Side-chain replacements in an antibody Fv against LepA

The target is a sequence from the GTP-binding protein LepA of Bacteroidota, possibly a single domain of it. The site is a mostly helical surface, where charged side chains surround a patch of alanine, leucine and tyrosine.

Target sequence: MTTYIAQFTAKHQILQVEQNSIFIWRQESGAIDTSLLEDKIKRESALHFYELVAGEDYDINQEDILVTIEKTQAFSG

Starting Fv: VH: QVQLVQSGAEVKKPGASVKVSCKASGYIFTGYYIHWVRQAPGQGLEWMGYIYPARGVTKYNEKFKGKATMTSDTSASTAYMELSSLRSDDTAVYYCARNMEGDFLAMAYWGQGTTVTVSS VL: DIVMTQSPSTLSASVGDRVTITCKASQSVIKFLAWYQQKPGKAPKLLISDASTLQSGVPSRFSGSGSGTEFTLTISSLQPDDFATYFCQQLYYLSATFGQGTKLEIK

Predicted structure:
Amino acid sequence: MTTYIAQFTAKHQILQVEQNSIFIWRQESGAIDTSLLEDKIKRESALHFYELVAGEDYDINQEDILVTIEKTQAFSG
Amino acid sequence: QVQLVQSGAEVKKPGASVKVSCKASGYIFTGYYIHWVRQAPGQGLEWMGYIYPARGVTKYNEKFKGKATMTSDTSASTAYMELSSLRSDDTAVYYCARNMEGDFLAMAYWGQGTTVTVSS
Amino acid sequence: DIVMTQSPSTLSASVGDRVTITCKASQSVIKFLAWYQQKPGKAPKLLISDASTLQSGVPSRFSGSGSGTEFTLTISSLQPDDFATYFCQQLYYLSATFGQGTKLEIK
């Protein structure tokens, strides 16, 4: 198992809010499934945006979030 | 060793309220989500909502808005779920569950369940 | 609201059988699906996350597959300990919708 970090930007296309952060996960060393990674980040960002607007009673739809993965890197233990 | 220990069984009359507790140990309480899941007798699992103790943020399944209230006491590492205006069809086992590392919705650790019985 | 539908509702099988339980989502959940096992009187146990990722301590006879709207849980050689009810759960939307359950009966 290897620890990976992705630097990403997520933007909610309707609310026009943005998150610049990192996503950390563990997997066997090898190819990164970029499509699955984007979907995982999108879900985490939806949670982040939901918490930002929780007092506004606004639902967050993951389909409104655009994720850009800037860089990925592995850490050997 | 992650543990979630729930309060004991409750028998209530229709119209009463009940507050179920879920005491967490073996991890940093404020770092994880606590979900509440209902299971009526002989029925499947039904997600009720979650609380994130660090910020007190909640999300409820629409079905349980106005019925359930989720709170936490970070100093006691305890989550609570209160059911109001109890009816006989609120009779169920109520579970608390903590998410797994890296996925806030996957429920890796479960309490033992609290049976709430609503009868006249 | 997303609906998760399992089939069959009840499955009877013998020790050593290969069994397959299906879960269908009313909307795509991509690969964000979990499987749980629940034995009578016990809390559910997480078996599989992300459609196919086996949790630590789960026997290798359990496997999951699928994406989008259709998913399967397979037990390659049924053991007496596998008598239980199995639930799928979607993990994509900011809610946790369970299927109605599949009761696996072993003779």
């Amino acid at each position: 198992m290897t620890t990976y970090i992705a630097q990403f930007t997520a933007k909610h296309q309707i609310l026009q809010v943005e998150q610049n952060s990192i996503f950390i996960w563990r997997q066997e060393s090898g190819a990164i499934d970029t499509s699955l990674l984007e979907d995982k980040i999108k879900r985490e960002s939806a949670l982040h945006f939901y918490e930002l607007v929780a007092g506004e009673d606004y639902d967050i739809n993951q389909e409104d979030i655009l994720v850009t993965i800037e860089k990925t890197q592995a850490f050997s233990g | 060793q992650v543990q979630l220990v729930q309060s004991g069984a409750e028998v209530k009359k229709p119209g009463a309220s009940v507050k179920v507790s879920c005491k967490a140990s073996g991890y940093i309480f404020t770092g994880y989500y606590i979900h509440w899941v209902r299971q009526a007798p002989g029925q499947g699992l039904e997600w009720m909502g979650y609380i994130y103790p660090a910020r007190g943020v909640t999300k409820y399944n629409e079905k349980f808005k106005g019925k359930a209230t989720m709170t936490s006491d970070t100093s006691a590492s305890t989550a609570y779920m209160e059911l109001s205006s109890l009816r006989s069809d609120d009779t169920a086992v109520y579970y608390c569950a903590r998410n797994m590392e890296g996925d806030f919705l996957a429920m890796a650790y479960w309490g033992q369940g609290t049976t709430v019985t609503v009868s006249s | 609201d997303i609906v998760m539908t399992q089939s069959p509702s009840t499955l009877s099988a013998s020790v050593g059988d290969r069994v397959t339980i299906t879960c269908k989502a009313s909307q795509s959940v991509i690969k964000f699906l979990a499987w749980y096992q629940q034995k009578p009187g016990k809390a559910p146990k997480l078996l599989i996350s992300d459609a196919s990722t086996l949790q630590s301590g789960v026997p290798s006879r359990f496997s999951g597959s699928g994406s989008g709207t259709e998913f399967t849980l397979t037990i390659s050689s049924l053991q007496p300990d596998d008598f239980a009810t199995y639930f799928c759960q979607q993990l994509y939307y900011l809610s946790a919708t369970f299927g109605q359950g599949t009761k696996l009966e072993i003779k």

All structures and binding effects described here come from a computer model's assessment of the interface, with nothing measured. Numbering runs sequentially along each chain, without an antibody scheme. Antibody residues are marked VH or VL, and unmarked residues belong to the target.

At the outset, VL I30 and VL F32 lie against D39, while VL D50 and VH D103 form salt bridges with K40 and R43, respectively. VH Y33, VH F104 and VL L94 gather around L47, and CDR-H2 meets the target's Y50 and E51. Each step makes one replacement in the working design, the best variant so far, and is compared with it.

VH K59V leaves the ranking about where it was. The lysine, in CDR-H2, rests against the target's Y50, whereas the shorter valine finds no lasting partner. VL L94 also loses Y50 and VH Y33 its hydrogen bond to E51, though a new contact between VH F104 and E44 may compensate. The lysine stays.

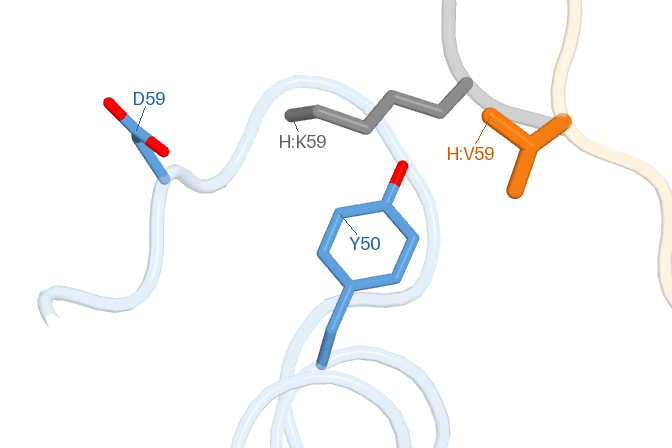
VH K59V beside Y50 and D59, with the old side chain gray, the new one orange and target residues blue. Each close-up shows one of several predicted models, with close polar atoms joined by dashes; a bond that most other predictions lack is treated as absent in the text.

VL I30K is predicted to stabilize the complex and enters the working design. The isoleucine in CDR-L1 offers only a hydrocarbon surface to the acidic D39. Lysine preserves that packing and adds salt bridges to D39 and E63, so the gain probably comes from matching a positive charge to an acidic patch.

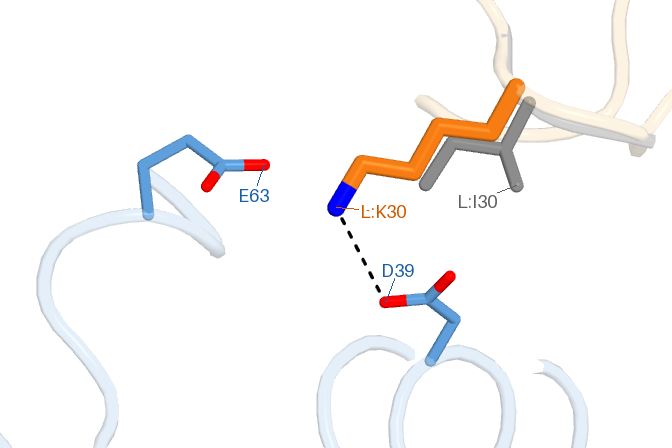
VL I30K with the target's D39 and E63.

VL F32R ranks far worse and is discarded. This CDR-L1 phenylalanine lies across L36, D39, K40 and R43; with arginine, the complex cannot be modelled reliably, leaving no new contacts to inspect. A plausible reading is that the spot needs a nonpolar group, and that a positive charge is repelled by K40 and R43.

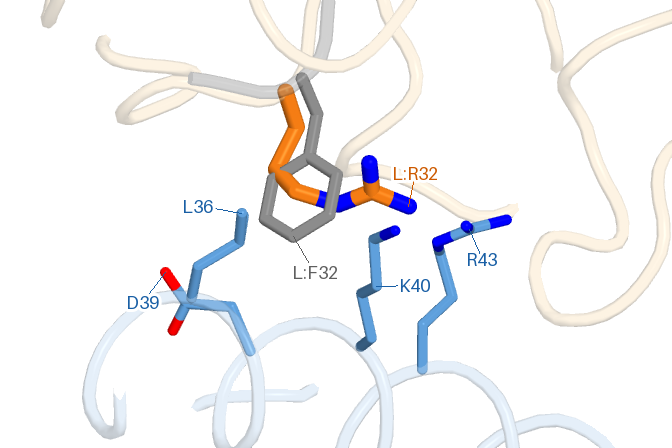
VL F32R among L36, D39, K40 and R43.

VL Y93F has an essentially neutral predicted effect and is not kept. Tyrosine and phenylalanine both merely graze Q62 from CDR-L3, which suggests that the hydroxyl contributes little to the interface.

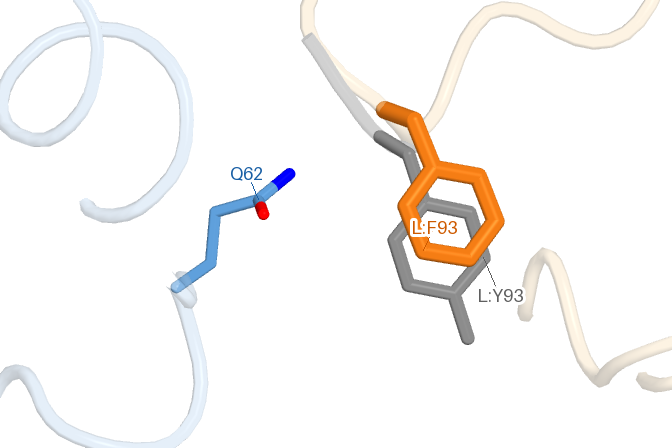
VL Y93F near the target's Q62.

VL Y93S is expected neither to help nor to hurt. Serine has the same marginal contact with Q62, so even the ring appears dispensable. Elsewhere VH D103 picks up a salt bridge to K40, without evident benefit, and the working design retains its tyrosine.

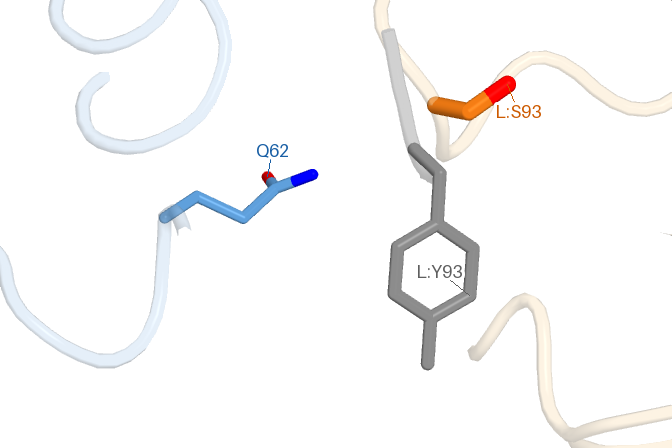
VL Y93S shown with Q62.

With VH T58W, the ranking hardly moves. The CDR-H2 threonine makes a backbone hydrogen bond to the target's Y50, which tryptophan only brushes. The bond from VH Y33 to E51 also disappears, so neither interaction seems decisive. Threonine remains.

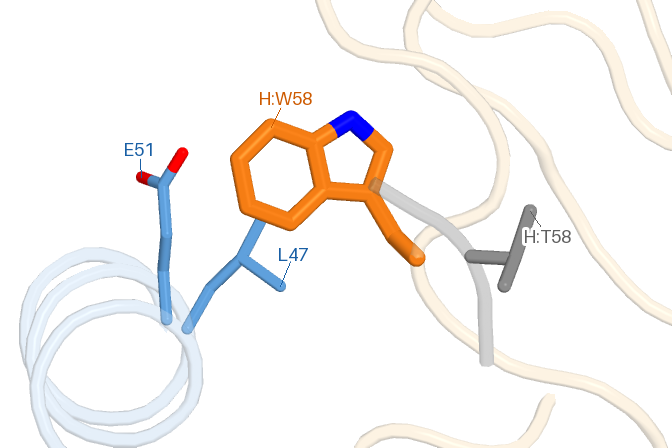
VH T58W with the target's L47 and E51.

VH T58I is predicted to leave affinity much the same and is not adopted. Isoleucine keeps the backbone hydrogen bond to Y50. That is reasonable for a main-chain interaction, which has no need of the threonine hydroxyl.

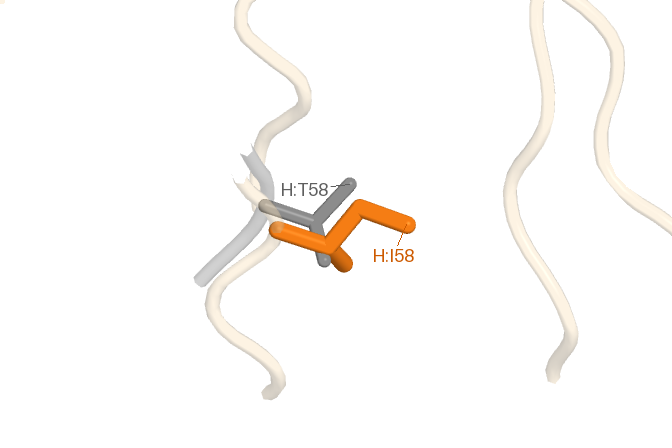
VH T58I, with no target residue near enough to be drawn.

VH D103W is predicted to destabilize the complex, so the aspartate stays. In CDR-H3, its salt bridge with R43 gives way to tryptophan packing against K40. New contacts from VH V57 to Y50 and from VH L105 to R43 do not rescue the variant. A bulky aromatic group may simply fit poorly on this charged stretch of helix.

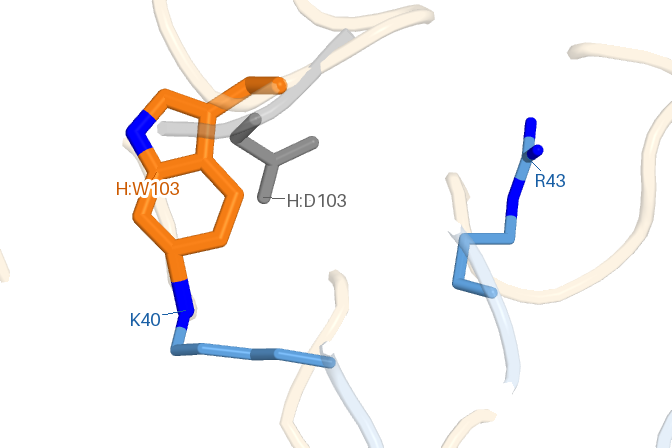
VH D103W beside K40 and R43.

For VH D103S, the predicted effect is close to nil, and the working design is unchanged. Serine scarcely reaches R43, and the salt bridge between VL D50 and K40 is lost as well. Since the pairing with R43 can go at little cost, the tryptophan's penalty more likely reflects its size or hydrophobicity than the missing charge.

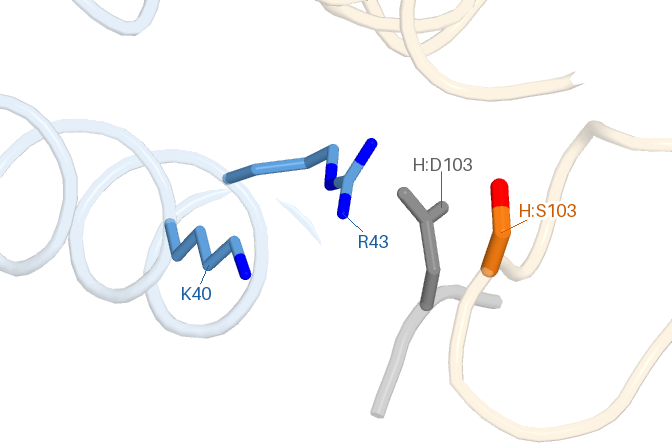
VH D103S with the target's K40 and R43.

VH F104M ranks level with the working design and is set aside. The CDR-H3 phenylalanine leans on R43 and L47; methionine keeps those contacts and extends to E44. A flexible nonpolar chain can apparently do the work of the ring here.

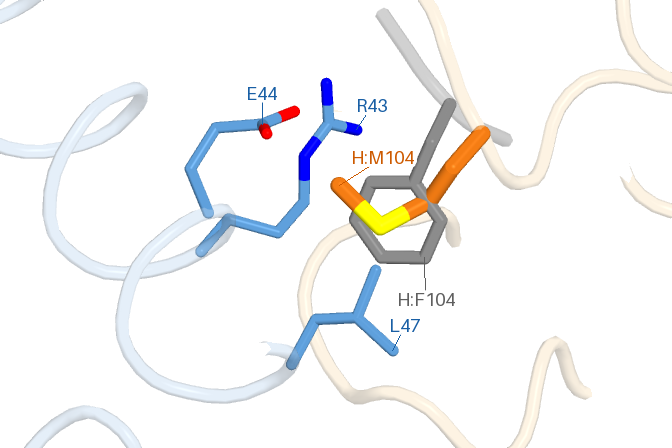
VH F104M alongside R43, E44 and L47.

VH D103F is expected to reduce affinity and is rejected. The phenylalanine gives up the salt bridge to R43 and settles against F23 and E44, while VL L94 loses touch with A46. Taken with the tryptophan and serine variants, this suggests a position that tolerates a small polar residue but accommodates a large ring at a cost.

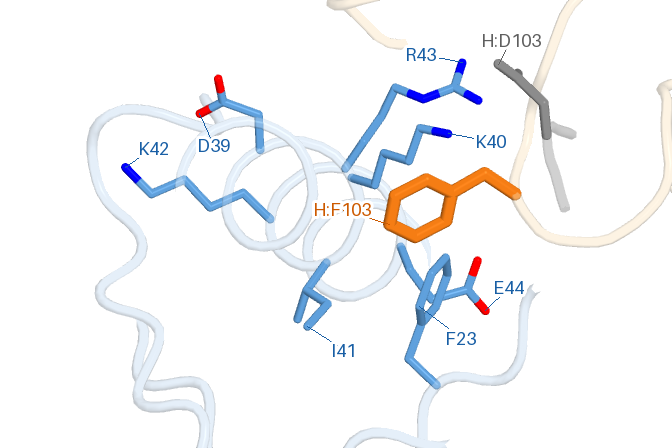
VH D103F with F23 and the target stretch from D39 to E44.

VH Y52N is expected to enhance affinity and is carried forward. The tyrosine in CDR-H2 makes only glancing contact with E51, whereas asparagine both sits against the glutamate and hydrogen bonds to it. The shorter amide probably places its donor where the carboxylate can use it.

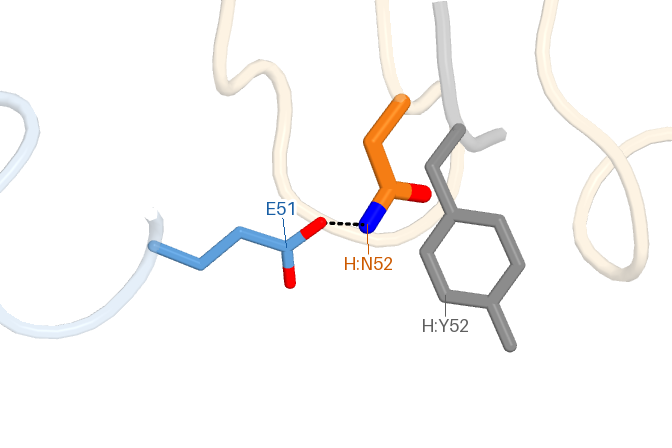
VH Y52N next to the target's E51.

The predicted effect of VL L94R is negative, and leucine is retained. From CDR-L3, the leucine covers A46, L47 and Y50. Arginine holds on to L47 and Y50 and reaches D59 for a salt bridge, but leaves A46. Although VH F104 gains a backbone hydrogen bond to E44, VH V57 parts from A54 and VH T58 loses its bond to Y50. The new ion pair seems not to repay a poorer fit on the hydrophobic patch.

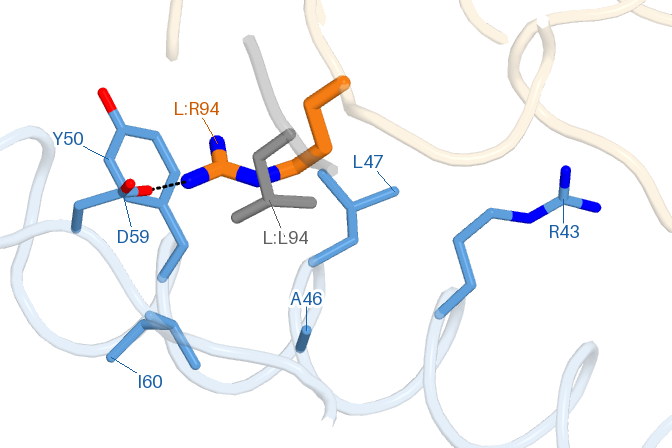
VL L94R amid R43, A46, L47, Y50, D59 and I60.

VH T58S makes no appreciable difference to the ranking, so threonine stays. Serine loses the backbone hydrogen bond and just skims Y50, and VL L94 also slips off that ring. Meanwhile VH R55 gains a hydrogen bond to H48 and packing against E51. With tryptophan, isoleucine and serine all tolerated, this side chain appears to matter little.

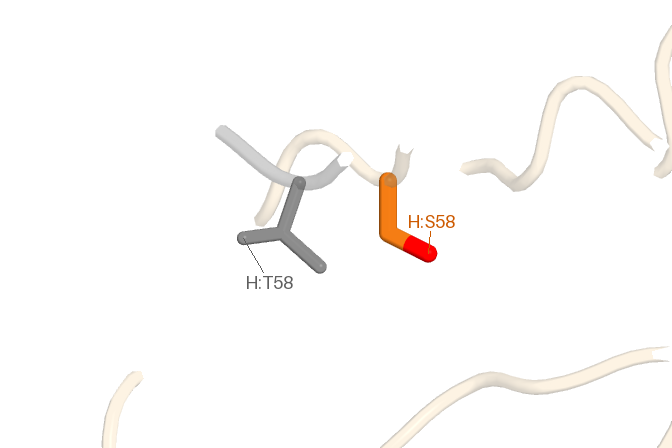
VH T58S, with no target residue within drawing range.

VL L91T ranks better and becomes part of the working design. Leucine and threonine make the same backbone hydrogen bond from CDR-L3 to R43. Elsewhere VL K31 comes to rest on L36, and VL K30 loses its salt bridge to D39. A smaller, more polar residue may let the neighbouring loops settle differently, but the contacts do not clearly explain the gain.

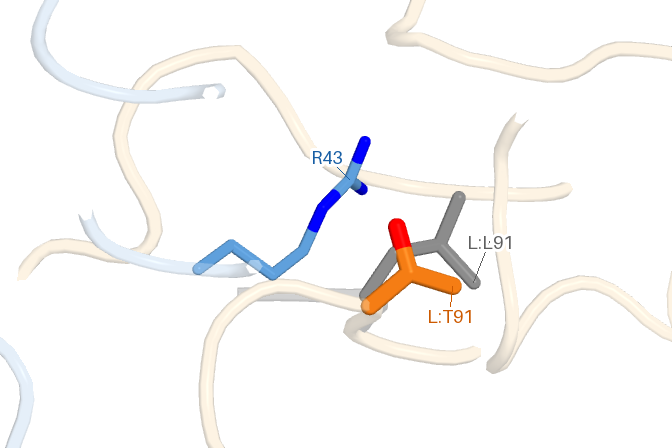
VL L91T beside the target's R43.

VH R55N is predicted neither to stabilize nor to destabilize the complex. The CDR-H2 arginine lies against E51, and asparagine exchanges that packing for a hydrogen bond to the same residue. The trade looks roughly even, and arginine is kept.

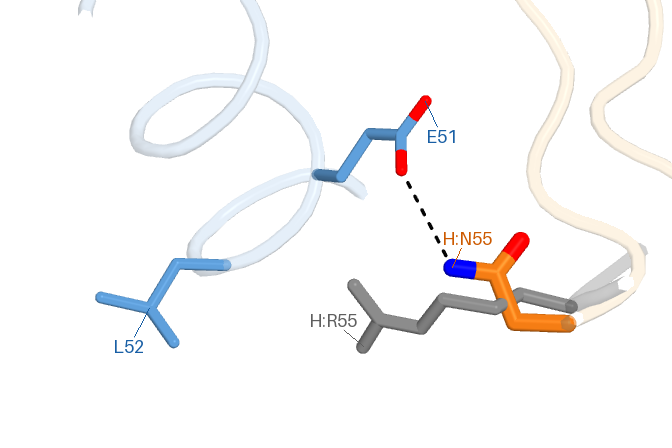
VH R55N with E51 and L52.

VL L94F is expected to hurt and is dropped. Phenylalanine touches A46, L47 and Y50 just as leucine does, and VL K30 even regains its salt bridge to D39, so the contacts alone do not account for the result. As arginine also fares worse, the patch may prefer the size and branched shape of leucine to anything larger.

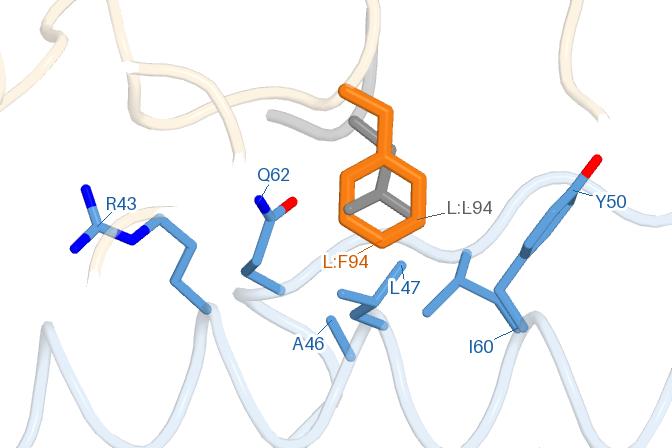
VL L94F among R43, A46, L47, Y50, I60 and Q62.

VL F32L has a positive predicted effect and is adopted. Leucine stays on D39 and K40 but gives up the ring's reach to L36 and R43. Around it, VL D50 now packs against K40 and VH F104 gains a backbone hydrogen bond to E44, though VH D103 comes close to that residue's like charge. The hydrogen bond from VH Y33 to E51 is lost, as is the packing of VH F104 on R43 and of VL K31 on L36. The contacts are mixed, but a smaller nonpolar residue may let the helix seat better without the charge that arginine brings.

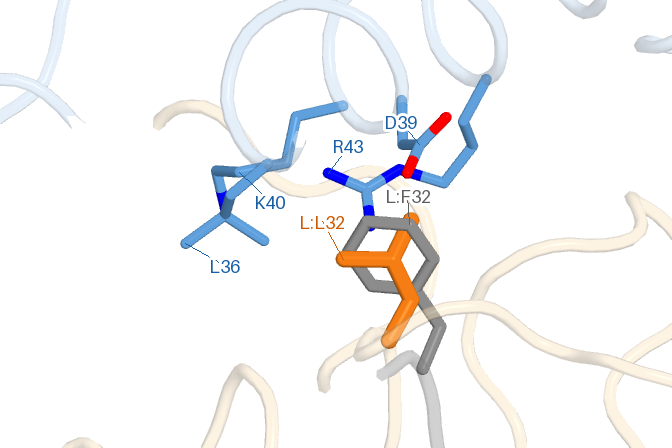
VL F32L with the target's L36, D39, K40 and R43.

The best design overall combines VH Y52N with VL I30K, VL F32L and VL L91T. It ranks far better than the starting Fv, and its interface is predicted with confidence.

Final Fv: VH: QVQLVQSGAEVKKPGASVKVSCKASGYIFTGYYIHWVRQAPGQGLEWMGYINPARGVTKYNEKFKGKATMTSDTSASTAYMELSSLRSDDTAVYYCARNMEGDFLAMAYWGQGTTVTVSS VL: DIVMTQSPSTLSASVGDRVTITCKASQSVKKLLAWYQQKPGKAPKLLISDASTLQSGVPSRFSGSGSGTEFTLTISSLQPDDFATYFCQQTYYLSATFGQGTKLEIK

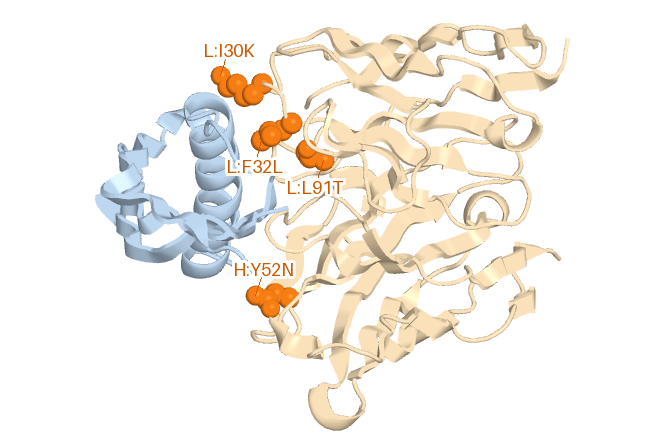
The whole final complex, with the target pale blue, the Fv pale orange and side chains that differ from the start as orange spheres.

Against this target, the predictions favor nonpolar side chains of moderate size on the helix, with well-matched polar groups around them. Leucine is the best residue tried both at VL 32, against D39 and K40, and at VL 94, over A46 and L47. VH Y33, VH Y50 and VH F104 also cover L47, and methionine serves about equally at VH 104. Around this core, the preferred partners are a lysine at VL 30 for the acidic D39 and E63, and an asparagine at VH 52 to hydrogen bond with E51. Near R43, the predictions favor small polar residues: threonine at VL 91, and aspartate or serine at VH 103.

The replacements tried at VH 55, VH 58, VH 59 and VL 93 make little predicted difference. What the predictions advise against is a large aromatic at VH 103, arginine or phenylalanine at VL 94 and, most strongly, arginine at VL 32, beside the target's own K40 and R43.